Mutational analysis of a minibinder against an archaeal DNA lyase

The target was the DNA-(apurinic or apyrimidinic site) lyase of an unclassified member of the Theionarchaea.

Target sequence: MHHIQLEQPFHLDHTLDSGQVFRWHKNGHVWEGIVNGELIQISQNGSIHCNCNEGFLSTYFRLNDDLDTILSSIDKDENIHKAITALYGLRLVRQDPWECLISFICSSFNNVPRIKLIVENLSREFGTKFHQGYTFPAPEALARASVKELRKCGLGYRDKYILETAQIITSGLDLKKLKSLSYEKAKETLLELPGVGQKVADCVCLFSLDKLEAFPCDVNIQKCVNRFYGPCTNVRAFGREYFGEYAGYANHYLFHYHRLYRTR

Starting minibinder sequence: MKKFSQPEGFALYAIIFGDEEELKLLMEAYGLSKEEREEFEKEAKKMSEEEKEEVRKKYGPEFKRLIKYLRKTSKKYRKRR

The two are predicted to dock like this:
């Protein structure tokens, strides 16, 4: 059991409840997740308490990012300022690229609870039993699945996308190597995958490949940008140009703020 | 103790433990009215010393960081005007 005092802002609930990850569950005050083959239990009551070491926490939760400097750089108007102050300490996580890719292929036309259910079903059917849960399925496990088995997980039309994408990954596409490419080249590679459009590619870039300039755009971000900044035909380009190298932090603050504090 | 959102917890912290500058910065950032401030003051007066200590532990460190951030960004916005 480790107790960690932070010099920079970090808010565990905002971070894990923001719709960037889907395999964490909160029981009482303790978050639990099976991450990279490990059972992680973490809580925050002023300080951080966890069963994992500080090295894992720093990497996964990006605790070495200078969040105040990042937030100051994107804090360009009263709209983003309200999101920042309401969600102060929200951090982007650094997910496994494979889990991130599959999770966001499942995200099209789905809400966060539905995505969590689908990912849980995939893990139960194709993962390995680990403690009281399951690991996230390896690419090889999904590549050998039948369409019937995938359909039972609630994938709907995404069953073929998941199967074909898993087969491409097992045939030699190393997602982790995309971290060393530019944002543009990493995104081009992801766009070639079945079921991966602009939004999914940007989510994978942002949440798993360290491309912090990525600005994922779904219907809600489109509405948010139109409302705050005027009609915009290319929201992705606007977000990157307006917010700069940390546009992804701006994106996620706006995304989560819009979900919690919809105009009434 | 009632479960508070982070902004509500910061407001309570500012009233119980903060100074007038810190409370003013927070009220401006959250758009809190004088009526809303008075409601938080009433809530704080009803709290036991144990409940106040829970607010201090849970919200204090991040409150101080937020205030430091708000001092910087207030200057930034004034310069932009």
């Amino acid at each position: 059991m480790h107790h960690i005092q932070l010099e920079q802002p970090f808010h565990l609930d905002h971070t894990l409840d923001s719709g960037q990850v889907f395999r964490w569950h909160k029981n009482g005050h303790v978050w639990e997740g099976i991450v990279n083959g490990e059972l992680i239990q973490i809580s925050q009551n002023g300080s951080i308490h966890c069963n994992c070491n500080e090295g894992f926490l720093s990497t996964y939760f990006r605790l070495n990012d200078d969040l105040d400097t990042i937030l100051s750089s994107i804090d360009k108007d009263e709209n983003i300022h309200k999101a920042i102050t309401a969600l102060y300490g929200l951090r982007l996580v650094r997910q496994d690229p494979w889990e991130c890719l599959i999770s966001f292929i499942c995200s099209s036309f789905n809400n966060v609870p539905r995505i969590k259910l689908i990912v849980e079903n995939l893990s139960r059917e194709f993962g390995t039993k680990f403690h009281q849960g399951y690991t996230f399925p390896a690419p090889e496990a999904l590549a050998r699945a039948s369409v019937k088995e995938l359909r039972k997980c609630g994938l709907g039309y995404r069953d073929k996308y998941i199967l074909e994408t898993a087969q491409i990954i097992t045939s030699g596409l190393d997602l982790k190597k995309l971290k060393s490419l530019s944002y543009e080249k990493a995104k081009e590679t992801l766009l070639e995958l079945p079921g991966v459009g602009q939004k999914v590619a940007d989510c994978v870039c942002l949440f798993s490949l360290d491309k912090l300039e990525a600005f994922p755009c779904d219907v809600n971000i489109q509405k948010c940008v139109n409302r705050f900044y005027g009609p915009c035909t290319n929201v992705r380009a606007f977000g990157r140009e307006y917010f700069g190298e940390y546009a992804g932090y701006a994106n996620h603050y706006l995304f989560h703020y819009h979900r919690l504090y919809r105009t009434r | 103790m009632k479960k508070f959102s982070q902004p509500e917890g910061f407001a309570l912290y500012a009233i119980i433990f903060g100074d007038e500058e810190e409370l003013k910065l927070l009220m401006e950032a959250y758009g809190l009215s004088k009526e809303e401030r008075e409601e938080f003051e009433k809530e704080a007066k009803k709290m036991s010393e144990e409940e106040k200590e829970e607010v201090r532990k849970k919200y204090g460190p991040e409150f101080k960081r937020l205030i430091k951030y708000l001092r910087k960004t207030s200057k930034k916005y004034r310069k932009r005007r």

All structures and binding outcomes described here were predicted by computation, and none was measured.

1. The R80H variant was predicted to associate with the target about as readily as the starting design. Binder Arg80, in a loop near the C-terminus, only grazed target Lys76, and histidine lay just as loosely against target Glu78, suggesting that neither contributed much. The starting design remained the template, meaning the best design so far, on which the next variant was built.

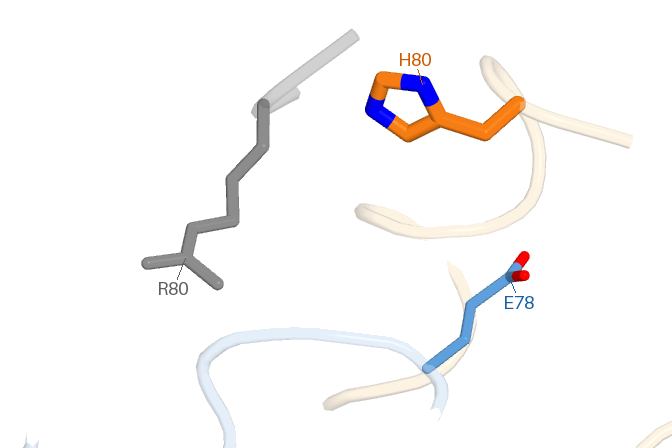
Close-up of R80H near target Glu78, with the old binder laid onto the new pose, the old side chain in gray, the new one in orange and the target residue in blue. Dashes in these pictures mark polar contacts in a single prediction; the text counts only contacts that most of the models share.

2. With R65F and L66V together, predicted binding suffered severely. In helix 4 of the template, Arg65 hydrogen-bonded to the backbone of target Leu6 and lay against Gln8, Pro9 and Tyr88, while binder Leu66 also rested on Tyr88. The variant could not be placed reliably on the target, and the loss could not be assigned to either mutation. The pair was discarded.

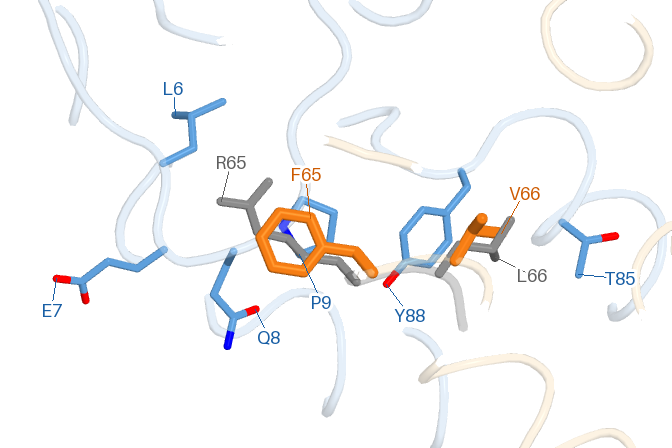
Close-up of R65F and L66V with target Leu6, Glu7, Gln8, Pro9, Thr85 and Tyr88.

3. L70R merited attention because it greatly impaired predicted binding. Leu70, in binder helix 4, made only glancing contact with target His81 and Thr85, and the arginine variant yielded no dependable pose. Such light contacts did not explain the loss, although a long, charged side chain may have disturbed the binder's own hydrophobic packing. Leucine was retained.

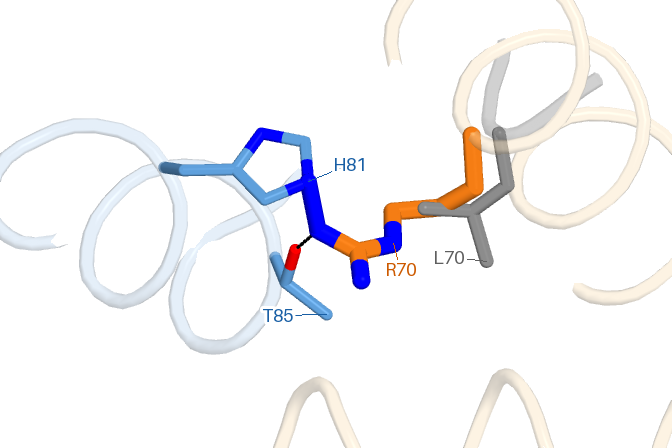
Close-up of L70R with target His81 and Thr85.

4. The Y69F variant was predicted to be a worse binder than the template. From binder helix 4, Tyr69 packed against target Leu71, Ile84 and Tyr88 and formed hydrogen bonds to Asp75 and the Leu71 backbone. Phenylalanine kept that packing and also met target Ser72 but, lacking the hydroxyl, lost the hydrogen bonds. The site therefore appeared to reward an aromatic ring with a polar tip, and tyrosine stayed.

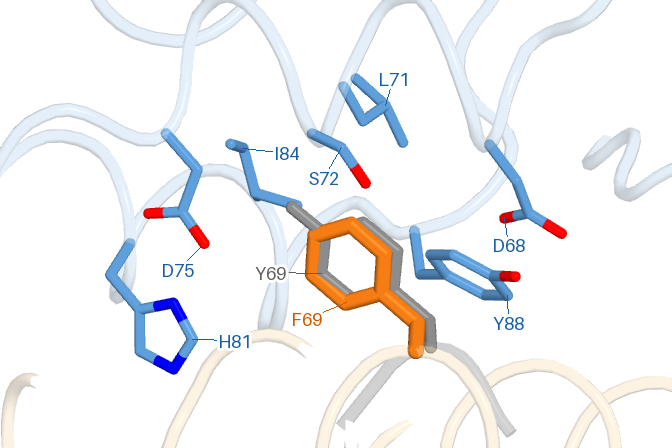
Close-up of Y69F with target residues including Leu71, Ser72, Asp75, Ile84 and Tyr88.

5. Once R65F was made on its own, the modelled interaction was strengthened. Phenylalanine gave up the arginine's hydrogen bond to the backbone of target Leu6, but packed against Leu6 and Glu7 as well as Gln8, Pro9 and Tyr88. Its own backbone remained bonded to Tyr88. A flat, nonpolar ring probably covered this loop surface better than a flexible, charged chain. R65F entered the template.

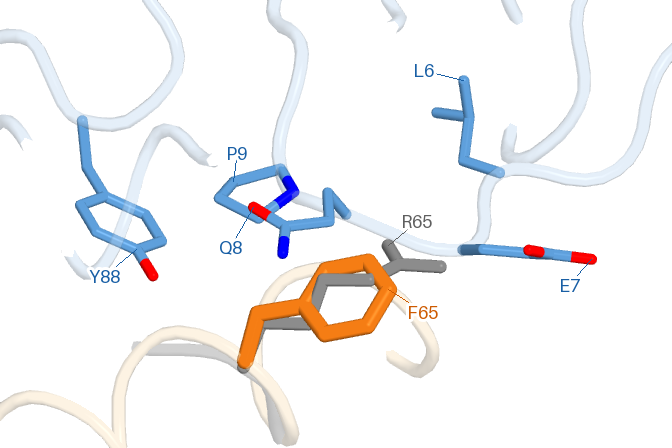
Close-up of R65F with target Leu6, Glu7, Gln8, Pro9 and Tyr88.

6. The binder was changed by Q6S and K76H, and what followed was a large impairment of predicted binding. Gln6, in binder helix 1, had rested on target His11 and hydrogen-bonded to His14 and the Tyr88 backbone. Binder Lys76, in helix 4, had bonded to the backbone of target Asp75. The shorter replacements may have failed to reach these partners, but no trustworthy pose emerged and neither mutation was tested alone. Both were rejected.

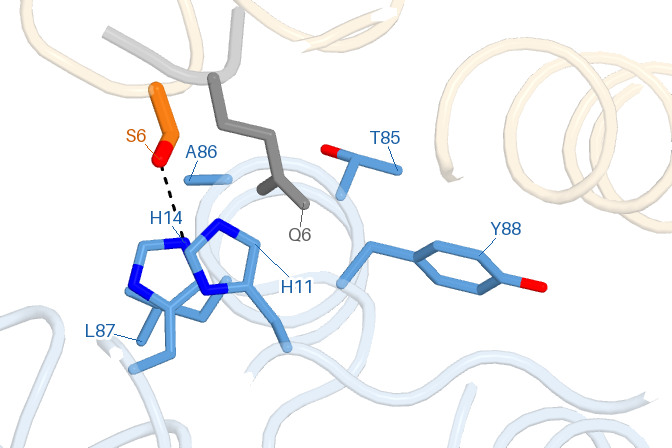
Close-up of Q6S with target His11, His14 and Thr85 through Tyr88.

7. The variant carrying Y30H and E62Q was predicted to associate about as readily as the template. In binder helix 2, His30 reproduced the tyrosine's packing against target Thr85 and its hydrogen bond to that residue's backbone. In helix 4, Gln62 kept the glutamate's contact with target Pro9 and bond to the Phe10 backbone, adding packing against Phe10 and a bond to the Gln8 backbone. Among other shifts, binder Gln6 switched its hydrogen bond from target His14 to His11, and binder Phe65 lost touch with target Leu6. Gains and losses may have cancelled, and the template was unchanged.

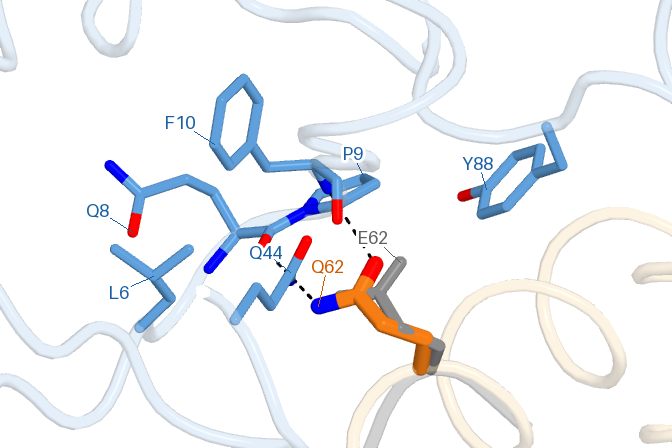
Close-up of E62Q with target residues including Gln8, Pro9 and Phe10.

8. In the case of K57R, predicted binding was essentially unaffected. Lysine and arginine alike, at this position in binder helix 4, merely brushed the target loop at Asn45 and Gly46. Exchanging positive side chains at the rim of the interface presumably altered little, and Lys57 was kept.

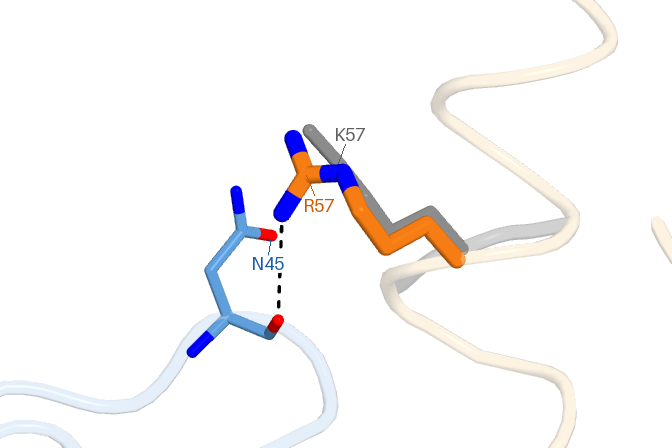
Close-up of K57R with target Asn45.

9. The pairing of Q6A and E62Y was of interest because it sharply impaired computed binding. Alanine lacked the amide with which binder Gln6 had engaged target His14 and the Tyr88 backbone, while tyrosine put a bulky ring where binder Glu62 had met target Pro9 and Phe10. Either could have been responsible, and the complex was too uncertain to interpret. The shared loss of Gln6 in this variant and variant 6 suggested, without proving, that the glutamine mattered. Neither mutation was adopted.

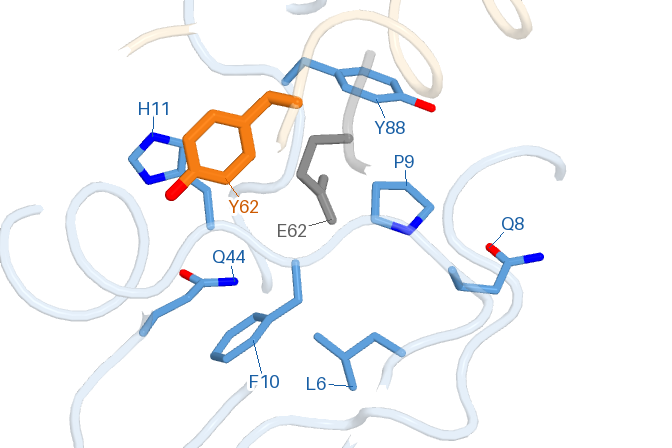
Close-up of E62Y with target residues including Gln8, Pro9, Phe10 and His11.

10. The variant with Y30L and K76R was predicted to be a better binder than the template. Binder Leu30 lost the tyrosine's hydrogen bond to the backbone of target Thr85, but packed against both Thr85 and Ala86, and its own backbone bonded to target Lys82. Binder Arg76 kept the lysine's bond to the backbone of target Asp75 and added bonds to the side chain and backbone of Ser72, which binder Lys72 ceased to engage. Binder Pro7, Leu66 and Tyr69 also gained packing. A closer nonpolar fit on the target helix, the wider hydrogen-bonding reach of arginine, or both could have accounted for the gain. The mutations were carried forward together.

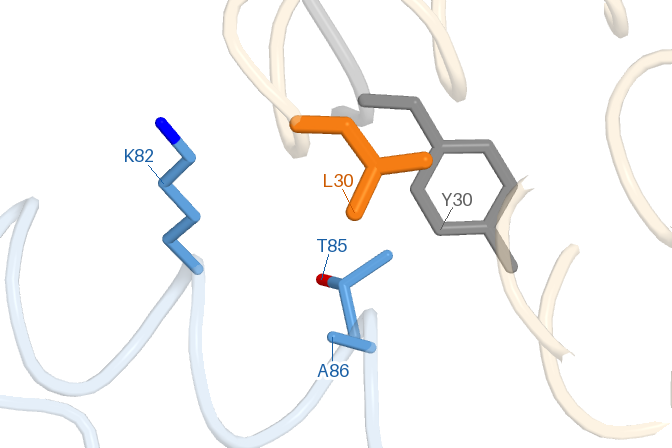
Close-up of Y30L with target Lys82, Thr85 and Ala86.

11. Once L66V was made, the predicted interaction was preserved much as in the template. The smaller valine still met target Tyr88 but no longer reached Thr85, while binder Gln6 gained a hydrogen bond to the backbone of target Ala86. Phe65 and Val66 had fared very poorly together in variant 2, so their tolerance here may have depended on Y30L and K76R, although the contacts did not show how. The template kept Leu66.

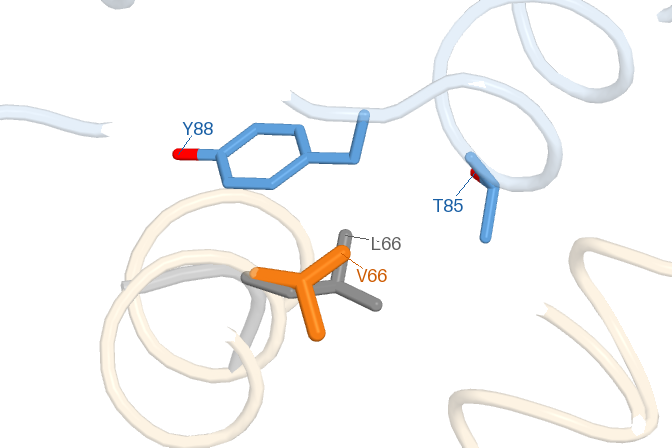
Close-up of L66V with target Thr85 and Tyr88.

12. The binder was changed by E62N, and the result was an enhancement of predicted binding. Asparagine retained the hydrogen bond to the backbone of target Phe10 but gave up the glutamate's packing against Pro9. Binder Phe65 regained contact with target Leu6, and binder Gln6 bonded to the backbone of target Ala86 while losing its bond to His14. A shorter, neutral side chain that still reached Phe10 may have let the neighbouring ring settle more closely. E62N joined the template.

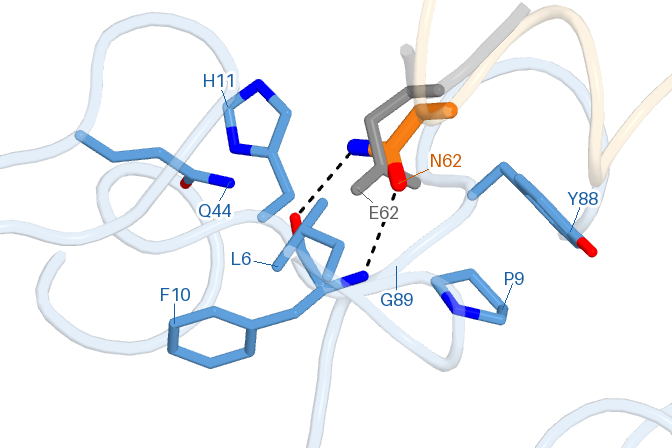
Close-up of E62N with target residues including Leu6, Pro9, Phe10 and Tyr88.

13. The N62T variant was predicted to associate less readily than the template. Threonine lost the hydrogen bond to the backbone of target Phe10 and only skimmed Tyr88. Binder Phe65 again parted from target Leu6, although binder Gln6 gained packing against target His14. The branched threonine probably held its hydroxyl too near the helix to stand in for the amide, and Asn62 was retained.

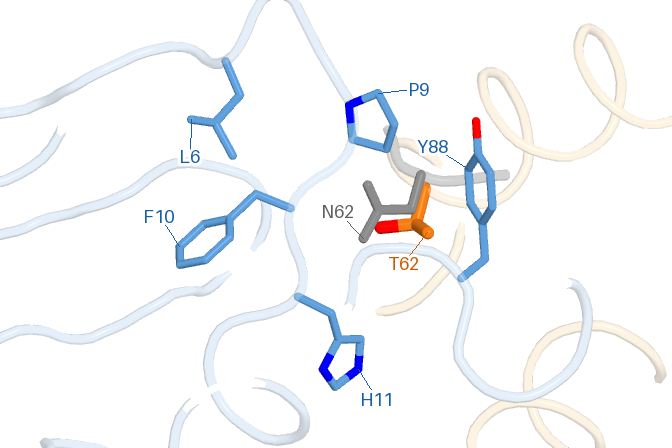
Close-up of N62T with target Leu6, Pro9, Phe10, His11 and Tyr88.

14. As for F65W, computed binding was largely unaffected. Tryptophan, like phenylalanine, lay against target Leu6 through Pro9 and Tyr88, and its backbone kept the hydrogen bond to Tyr88. The larger ring found no new partners, which suggested that phenylalanine already covered the useful surface. The template kept Phe65.

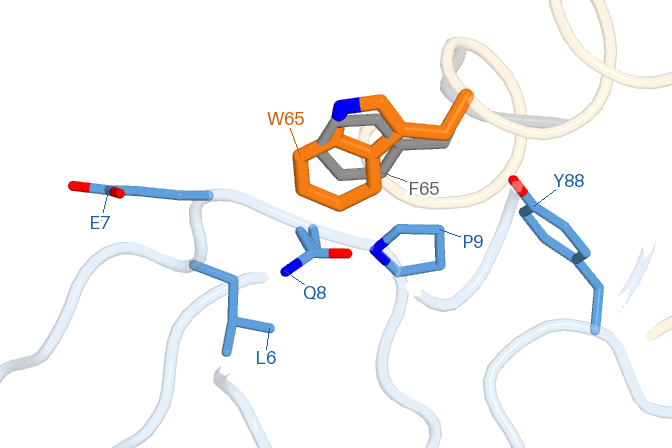
Close-up of F65W with target Leu6, Glu7, Gln8, Pro9 and Tyr88.

The best design overall was variant 12, which carried Y30L, E62N, R65F and K76R. It was predicted to bind far better than the starting design, and its interface was modelled with confidence.

Final sequence: MKKFSQPEGFALYAIIFGDEEELKLLMEALGLSKEEREEFEKEAKKMSEEEKEEVRKKYGPNFKFLIKYLRKTSKRYRKRR

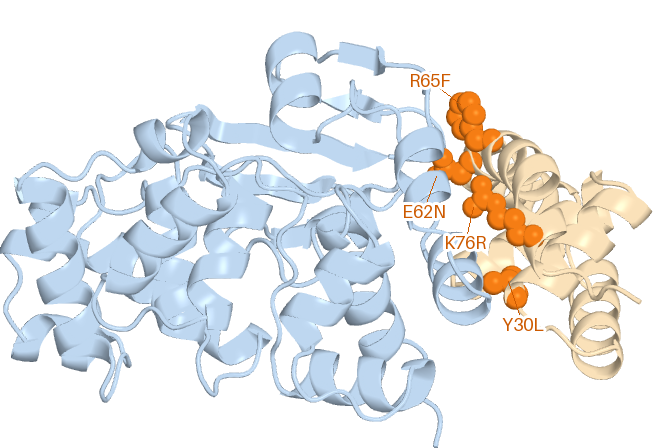
The whole final complex, with the target in pale blue, the binder in pale orange and the side chains that differ from the start as orange spheres.

Taken together, the predictions favoured an interface carried mainly by binder helix 4. Against the target's Leu6 to Phe10 loop and Tyr88, they preferred an aromatic ring at position 65 and, at position 62, a short amide able to bond to the Phe10 backbone. Leucine or, in the later template, valine served at position 66. Around target Asp75, they favoured tyrosine with its hydroxyl at position 69, and binder Tyr77, though never varied, also made extensive contact there. Binder Leu30 against target Thr85 and Ala86, and binder Arg76 against target Ser72 and Asp75, were favoured as a pair. Binder Gln6 appeared worth keeping, although it was only ever changed alongside another residue. The predictions argued against removing the hydroxyl at position 69, placing threonine at position 62, or replacing Leu70 with arginine, despite how little that leucine touched the target.